Researcher: How does a nanobody grip a surface crowded with acidic side chains, spread over a helix, a strand and a loop? The target is ribosomal protein bS6 from the FCB group: MSRHYELTLIVDSQSGDEAVSQVVEKYESFLNDNGADPVVADRRGVRKLAYEIKKQVQADYTYFQFTGESPMVQEMDRQLRLDQSVLRHLFIKMDQAPIVPNEEPETDSENGDELSGEEQSDSSEESKE

The starting nanobody, numbered sequentially, is: DVQLVESGGGLVQPGGSLRLSCAASGDFFRLIRMGWYRQAPGKQRELVATITSSGRTNYADSVKGRFTISRDNAKNTVYLQMNSLRPEDTAVYYCNAYFRRRGYIYVNYWGQGTLVTVSS

The predicted pose of the binder on its target:
Amino acid sequence: MSRHYELTLIVDSQSGDEAVSQVVEKYESFLNDNGADPVVADRRGVRKLAYEIKKQVQADYTYFQFTGESPMVQEMDRQLRLDQSVLRHLFIKMDQAPIVPNEEPETDSENGDELSGEEQSDSSEESKE
Amino acid sequence: DVQLVESGGGLVQPGGSLRLSCAASGDFFRLIRMGWYRQAPGKQRELVATITSSGRTNYADSVKGRFTISRDNAKNTVYLQMNSLRPEDTAVYYCNAYFRRRGYIYVNYWGQGTLVTVSS
């Protein structure tokens, strides 16, 4: 049975942006390869930590929202706990599916162009810590 | 991975103009849209303008007729031409991009922000 989740992923940023991206993309690939659909990643960048973790006062934040099955999340949780580049992670069950951006809703050159297919309700900045 | 690099912010007098640019570089399958958001002190971040991969634009009502979003032919750089600037346009302007990776994974990136100050 699929459920909706948010994963907060906090990654060690000392090795630079490329190293962080490799860690984030590892977990993107895990979600894709294990049938999560949809998957929306929000890359927030380096942010200050509330307290030191492994002598670091800042780290890279990514939020994943996805729909997937519980066994996949359990395995992901196990891998995240063992990953030395991941300073913290948190799963939250969500009531609603991830919001996916519309792709190319308009196709053609008809002269009767209506303003449709564009979503204005991008989510406001929500900080979850 | 993707990087967004913003430039063009600064101090300008009311009625003046600025042009912001944002270059996207990196590895992605399909760019869905790019755009600009802004955040004034003590306010929520708000949409300013977006442009899709097909070139469709959308603007906040507060900037229609004064701001123009465009992109170059390479589709990796977007511009925001800001004319007839007002003190209320003072904010940090953030570049934003949505793209799709293989397998229908959607990724939302934000730039670092560029400060625009409109003051006499």

Modeller: Every structure and outcome here is a computational prediction, with nothing measured. Initially, CDR3 pairs its backbone with the target's strand at V39, A41 and R43, while CDR1 and CDR2 meet the target's P101–E104 loop.

Researcher: In CDR1, I32 rests against target P101 and E103; in CDR2, R56 has no lasting contact. Does I32Y/R56I undermine what the start does well?

Modeller: Yes, severely, in the prediction. No reliable pose emerges, and this pairing cannot tell us which swap is responsible.

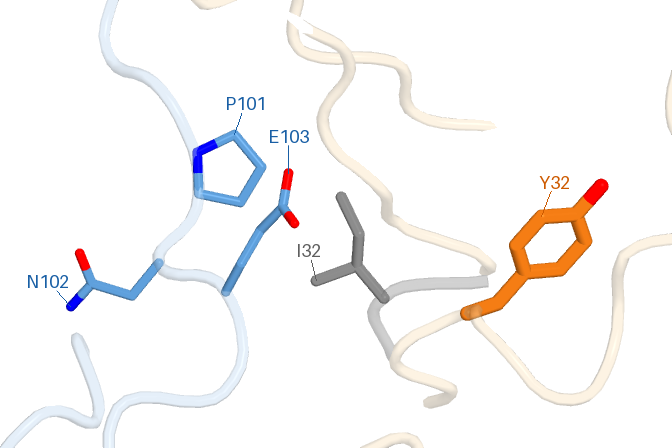
I32Y on the earlier pose near target P101, N102 and E103, with the old side chain gray, the new orange and the target blue. These views use one predicted model apiece and draw its polar contacts as dashes; the description keeps to bonds found in a majority of the models.

Researcher: CDR3's Y109 lies against target R43 and hydrogen-bonds to it. Does Y109D hold on more tightly?

Modeller: Seemingly not; its predicted grip is far looser, with no dependable pose. Aspartate could complement arginine's charge, but probably lacks the ring's reach and packing surface.

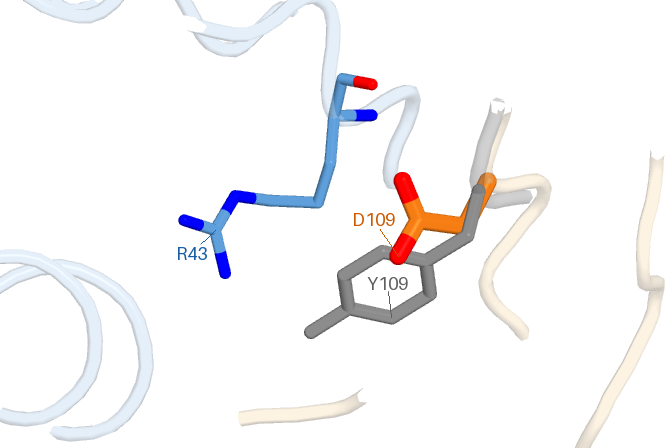
Y109D on the earlier pose, beside target R43.

Researcher: CDR2's N58 makes no regular contact, and CDR3's Y98 sits on target P101. Is N58S/Y98Q a downgrade?

Modeller: Yes, a large predicted downgrade, leaving placement uncertain. Losing an aromatic face against proline is a plausible cause, though N58S may contribute.

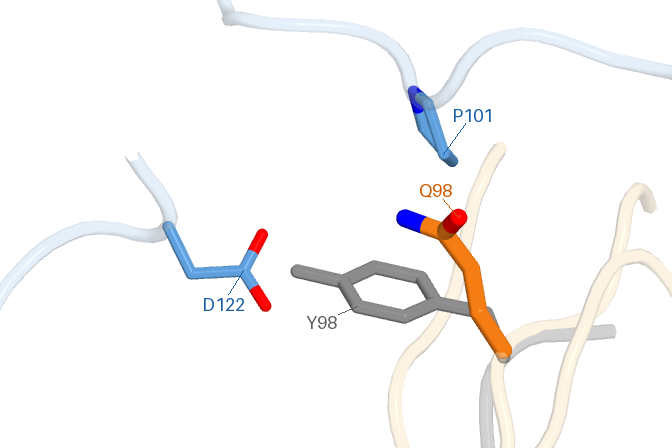
Y98Q on the earlier pose, with target P101 and D122.

Researcher: Does I32D undermine the binder's fit against target P101 and E103?

Modeller: Yes, badly; the prediction gives no trustworthy pose. Aspartate removes nonpolar surface and may also repel that glutamate.

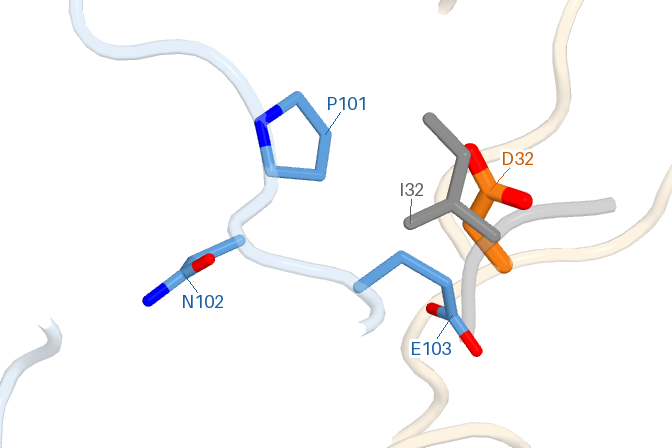
I32D near target P101, N102 and E103.

Researcher: I32L keeps a hydrocarbon at that same contact. Does it grip more tightly?

Modeller: Seemingly not; the modelled hold is much weaker, without a settled pose. Leucine is the same size but branches farther from the backbone, suggesting that shape matters here.

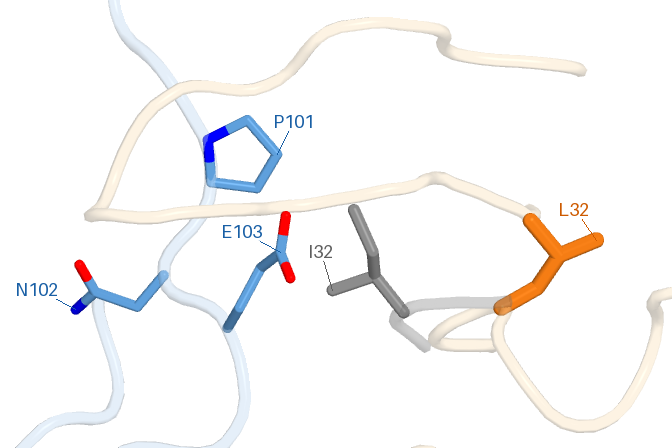
I32L on the earlier pose, near target P101, N102 and E103.

Researcher: I32N/G103S changes that isoleucine along with a CDR3 glycine that grazes target N32. Should we consider it a downgrade?

Modeller: Yes, a plain one by prediction. The binder shifts, its N32 only brushes target E106, and its S103 finds no regular partner. Hydrogen bonds form elsewhere, including binder Q3 to target D17, but binder S54 loses target E104. Lost loop contacts may outweigh the gains, though neither swap is isolated.

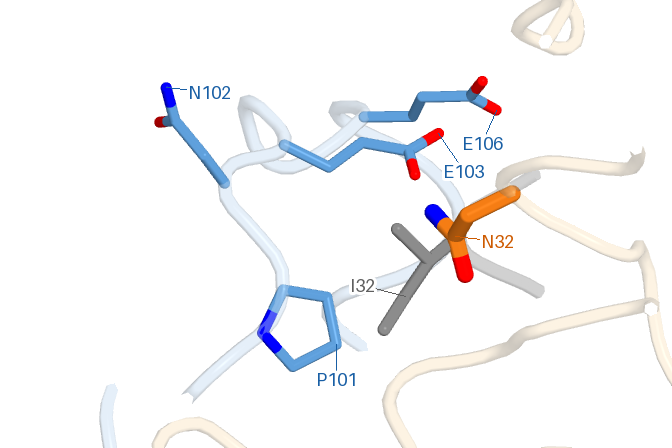
I32N with target P101, N102, E103 and E106.

Researcher: Does I32Y alone undermine the packing on target P101 and E103?

Modeller: Yes, heavily, with no credible pose predicted. The ring may be too bulky, and it can explain the I32Y/R56I result without any help from R56I.

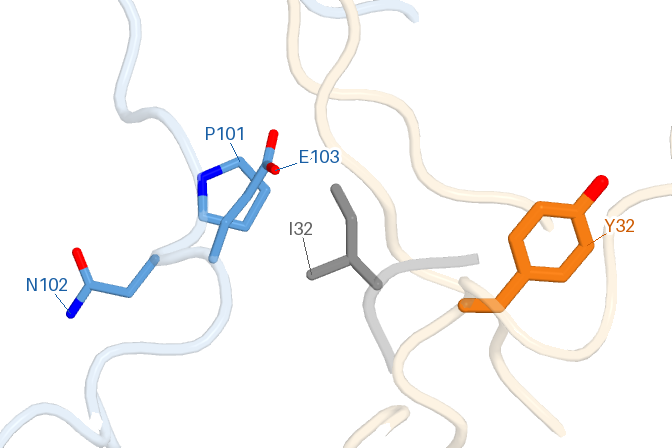
I32Y on the earlier pose, beside target P101, N102 and E103.

Researcher: CDR1's R33 has no stable partner, and CDR2's T52 just grazes target E104. Does R33F/T52V hold on more tightly?

Modeller: Seemingly yes; predicted binding plainly improves, and this becomes the current lead. In a shifted pose, binder F33 packs against target P101, while V52 has no steady contact and S54 loses a hydrogen bond to target E104. Ring-on-proline packing could explain the gain, but both swaps came together.

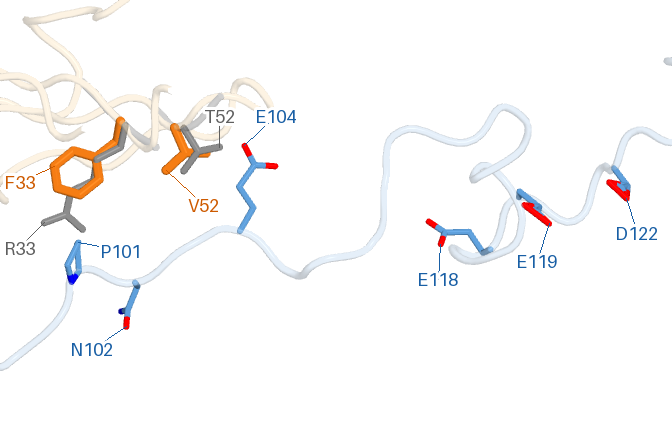
R33F/T52V with target P101, N102, E104, E118, E119 and D122.

Researcher: In the current lead, I32 touches target E103, and Y98 touches target V40 and P101. Is I32Y/Y98F a downgrade?

Modeller: Yes, a steep one, as computed. The pose moves: binder Y32 lies against target P105, F98 keeps only target P101, and binder R100 loses its salt bridge to target E103. Tyrosine at 32 was already disruptive, so Y98F cannot be judged separately.

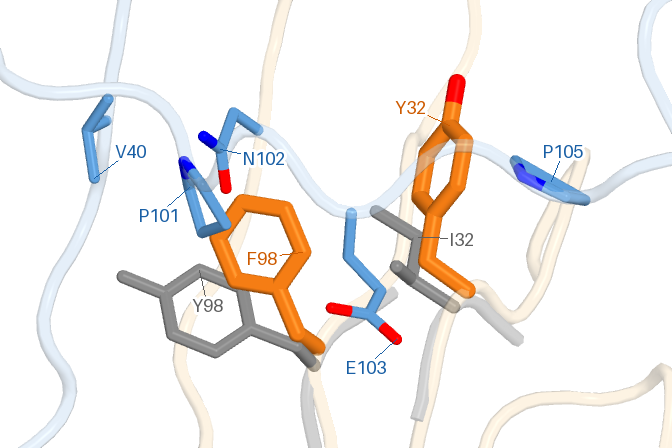
I32Y/Y98F with target V40, P101, N102, E103 and P105.

Researcher: Binder V52 has no consistent contact. Does reverting it with V52T undermine the current lead?

Modeller: No, it builds on it, with a clear predicted gain, and becomes the current lead. As the pose adjusts, T52 packs against target E104 and hydrogen-bonds to it. Threonine resembles valine in shape, but its hydroxyl can serve a carboxylate. Only R33F now differs from the start, so that swap earns credit by itself.

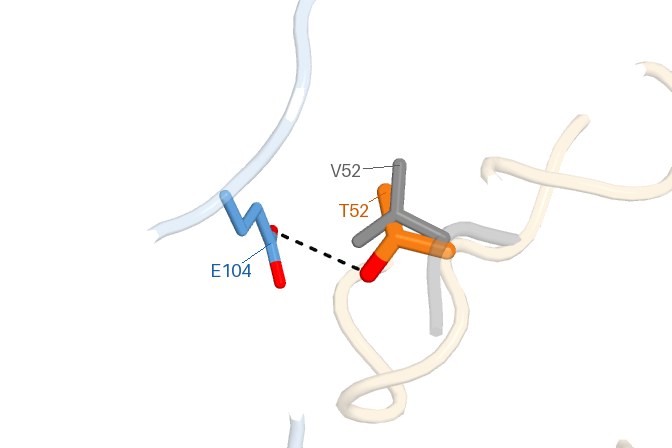
V52T beside target E104, with the old binder laid onto the new pose.

Researcher: CDR1's R30 now forms a salt bridge with target E103. Does R30S hold on more tightly?

Modeller: Seemingly not; its predicted grip loosens. Serine finds no partner, the pose shifts, and binder R100 and Y106 also lose contacts with target E103. The long, positive arginine may help position that glutamate for its other partners.

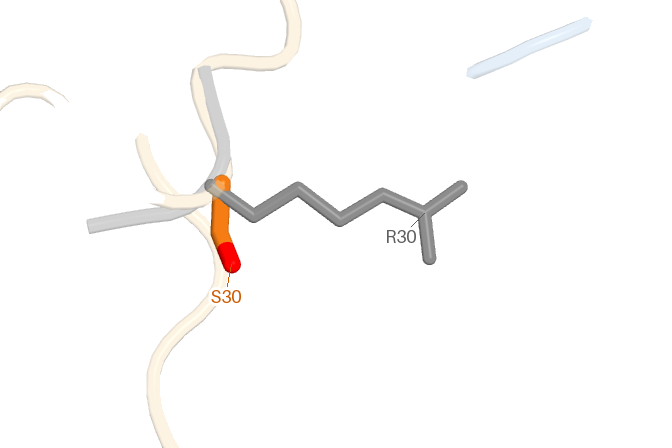
R30S, with the old binder laid onto the new pose and no target residue close enough to draw.

Researcher: CDR3's R101 forms salt bridges with E25 and E28 on the target's helix. Would R101I count as a downgrade?

Modeller: Yes, a major predicted one, with no convincing pose. Isoleucine cannot pair with carboxylates, so the helix probably loses its electrostatic anchor.

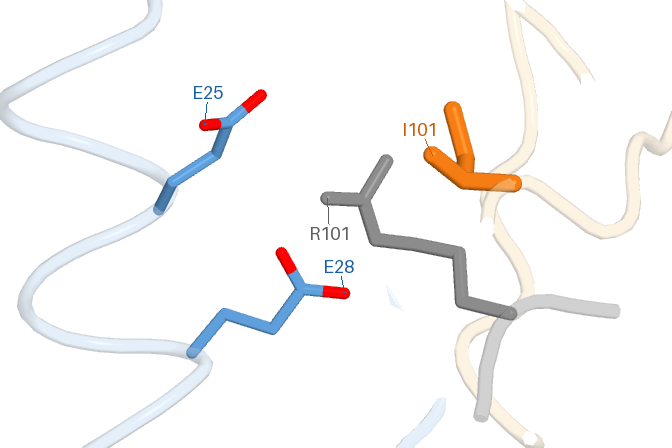
R101I on the earlier pose, near target E25 and E28.

Researcher: CDR2's S53 makes no sustained contact. Does S53Q undermine the current lead?

Modeller: Yes, predicted binding is plainly worse. The pose shifts and glutamine only skims target E104. The contacts do not explain the decline.

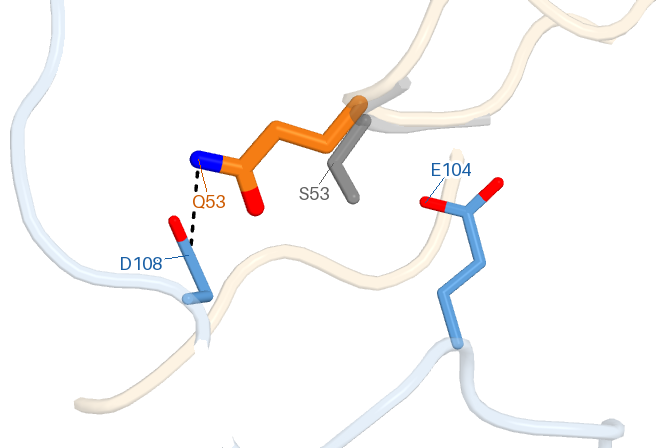
S53Q near target E104 and D108, with the old binder laid onto the new pose.

Researcher: Binder S54 hydrogen-bonds to target E104, and R101 pairs with target E25 and E28. Does S54H/R101Y grip more tightly?

Modeller: Seemingly not; the computed hold is far weaker and the pose unresolved. Losing the positive charge at 101 could suffice, as with R101I, so histidine's effect remains unknown.

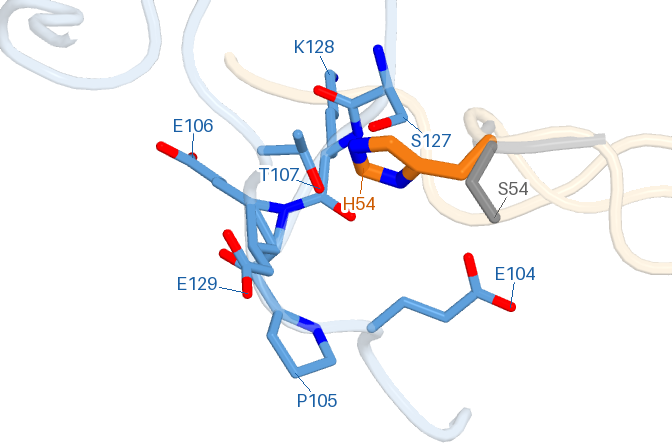
S54H on the earlier pose, with target E104, P105, E106, T107, S127, K128 and E129.

Researcher: Binder I32 now touches both target P101 and E103 again. Is I32H a downgrade?

Modeller: Yes, a large one in the prediction. Histidine hydrogen-bonds to the backbone of target E104, but the pose moves, separating binder R100 from target E103 and binder Y106 from target V40. The new bond apparently cannot replace isoleucine's fit.

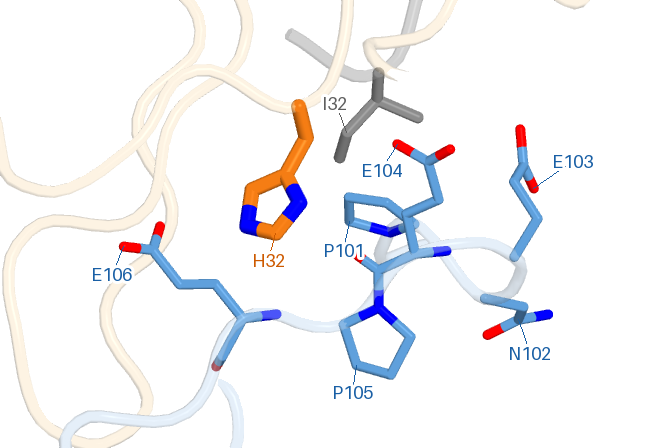
I32H with target residues P101 through E106.

Researcher: CDR3's R102 only brushes target S29, N32 and D33. Does R102I undermine the current lead?

Modeller: Yes, sharply, with no reliable pose predicted. Such light contacts hardly explain that. Arginine may supply longer-range attraction to the acidic helix or support the CDR3 conformation.

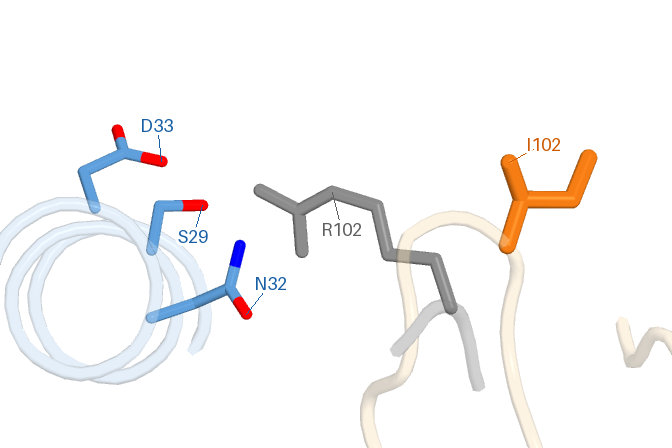
R102I on the earlier pose, near target S29, N32 and D33.

Researcher: Which design is best overall?

Modeller: The start with R33F alone, predicted to bind far better than the original through a confidently modelled interface: DVQLVESGGGLVQPGGSLRLSCAASGDFFRLIFMGWYRQAPGKQRELVATITSSGRTNYADSVKGRFTISRDNAKNTVYLQMNSLRPEDTAVYYCNAYFRRRGYIYVNYWGQGTLVTVSS

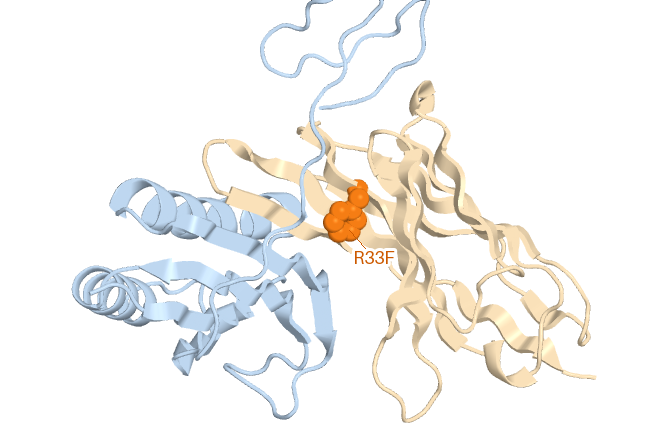
The final complex, with the target pale blue, the binder pale orange and the side chain that differs from the start as orange spheres.

Researcher: What does this target want from a binder?

Modeller: At the target's loop, the predictions favor aromatic binder residues F33 and Y98 against P101, with isoleucine specifically at binder position 32. They favor hydroxyls at binder 52 and 54 for target E104, which binder R56 also pairs with, and arginines at binder 30 and 100 for target E103.

At the helix, they favor arginines at binder 101 and 102. Along the strand, binder Y104, Y106 and N108 provide backbone pairing, though none was varied, and Y109 covers target R43.

They argue against removing positive charge near the acidic patches, putting aspartate at binder 109 or glutamine at 53, and replacing binder I32, even with leucine.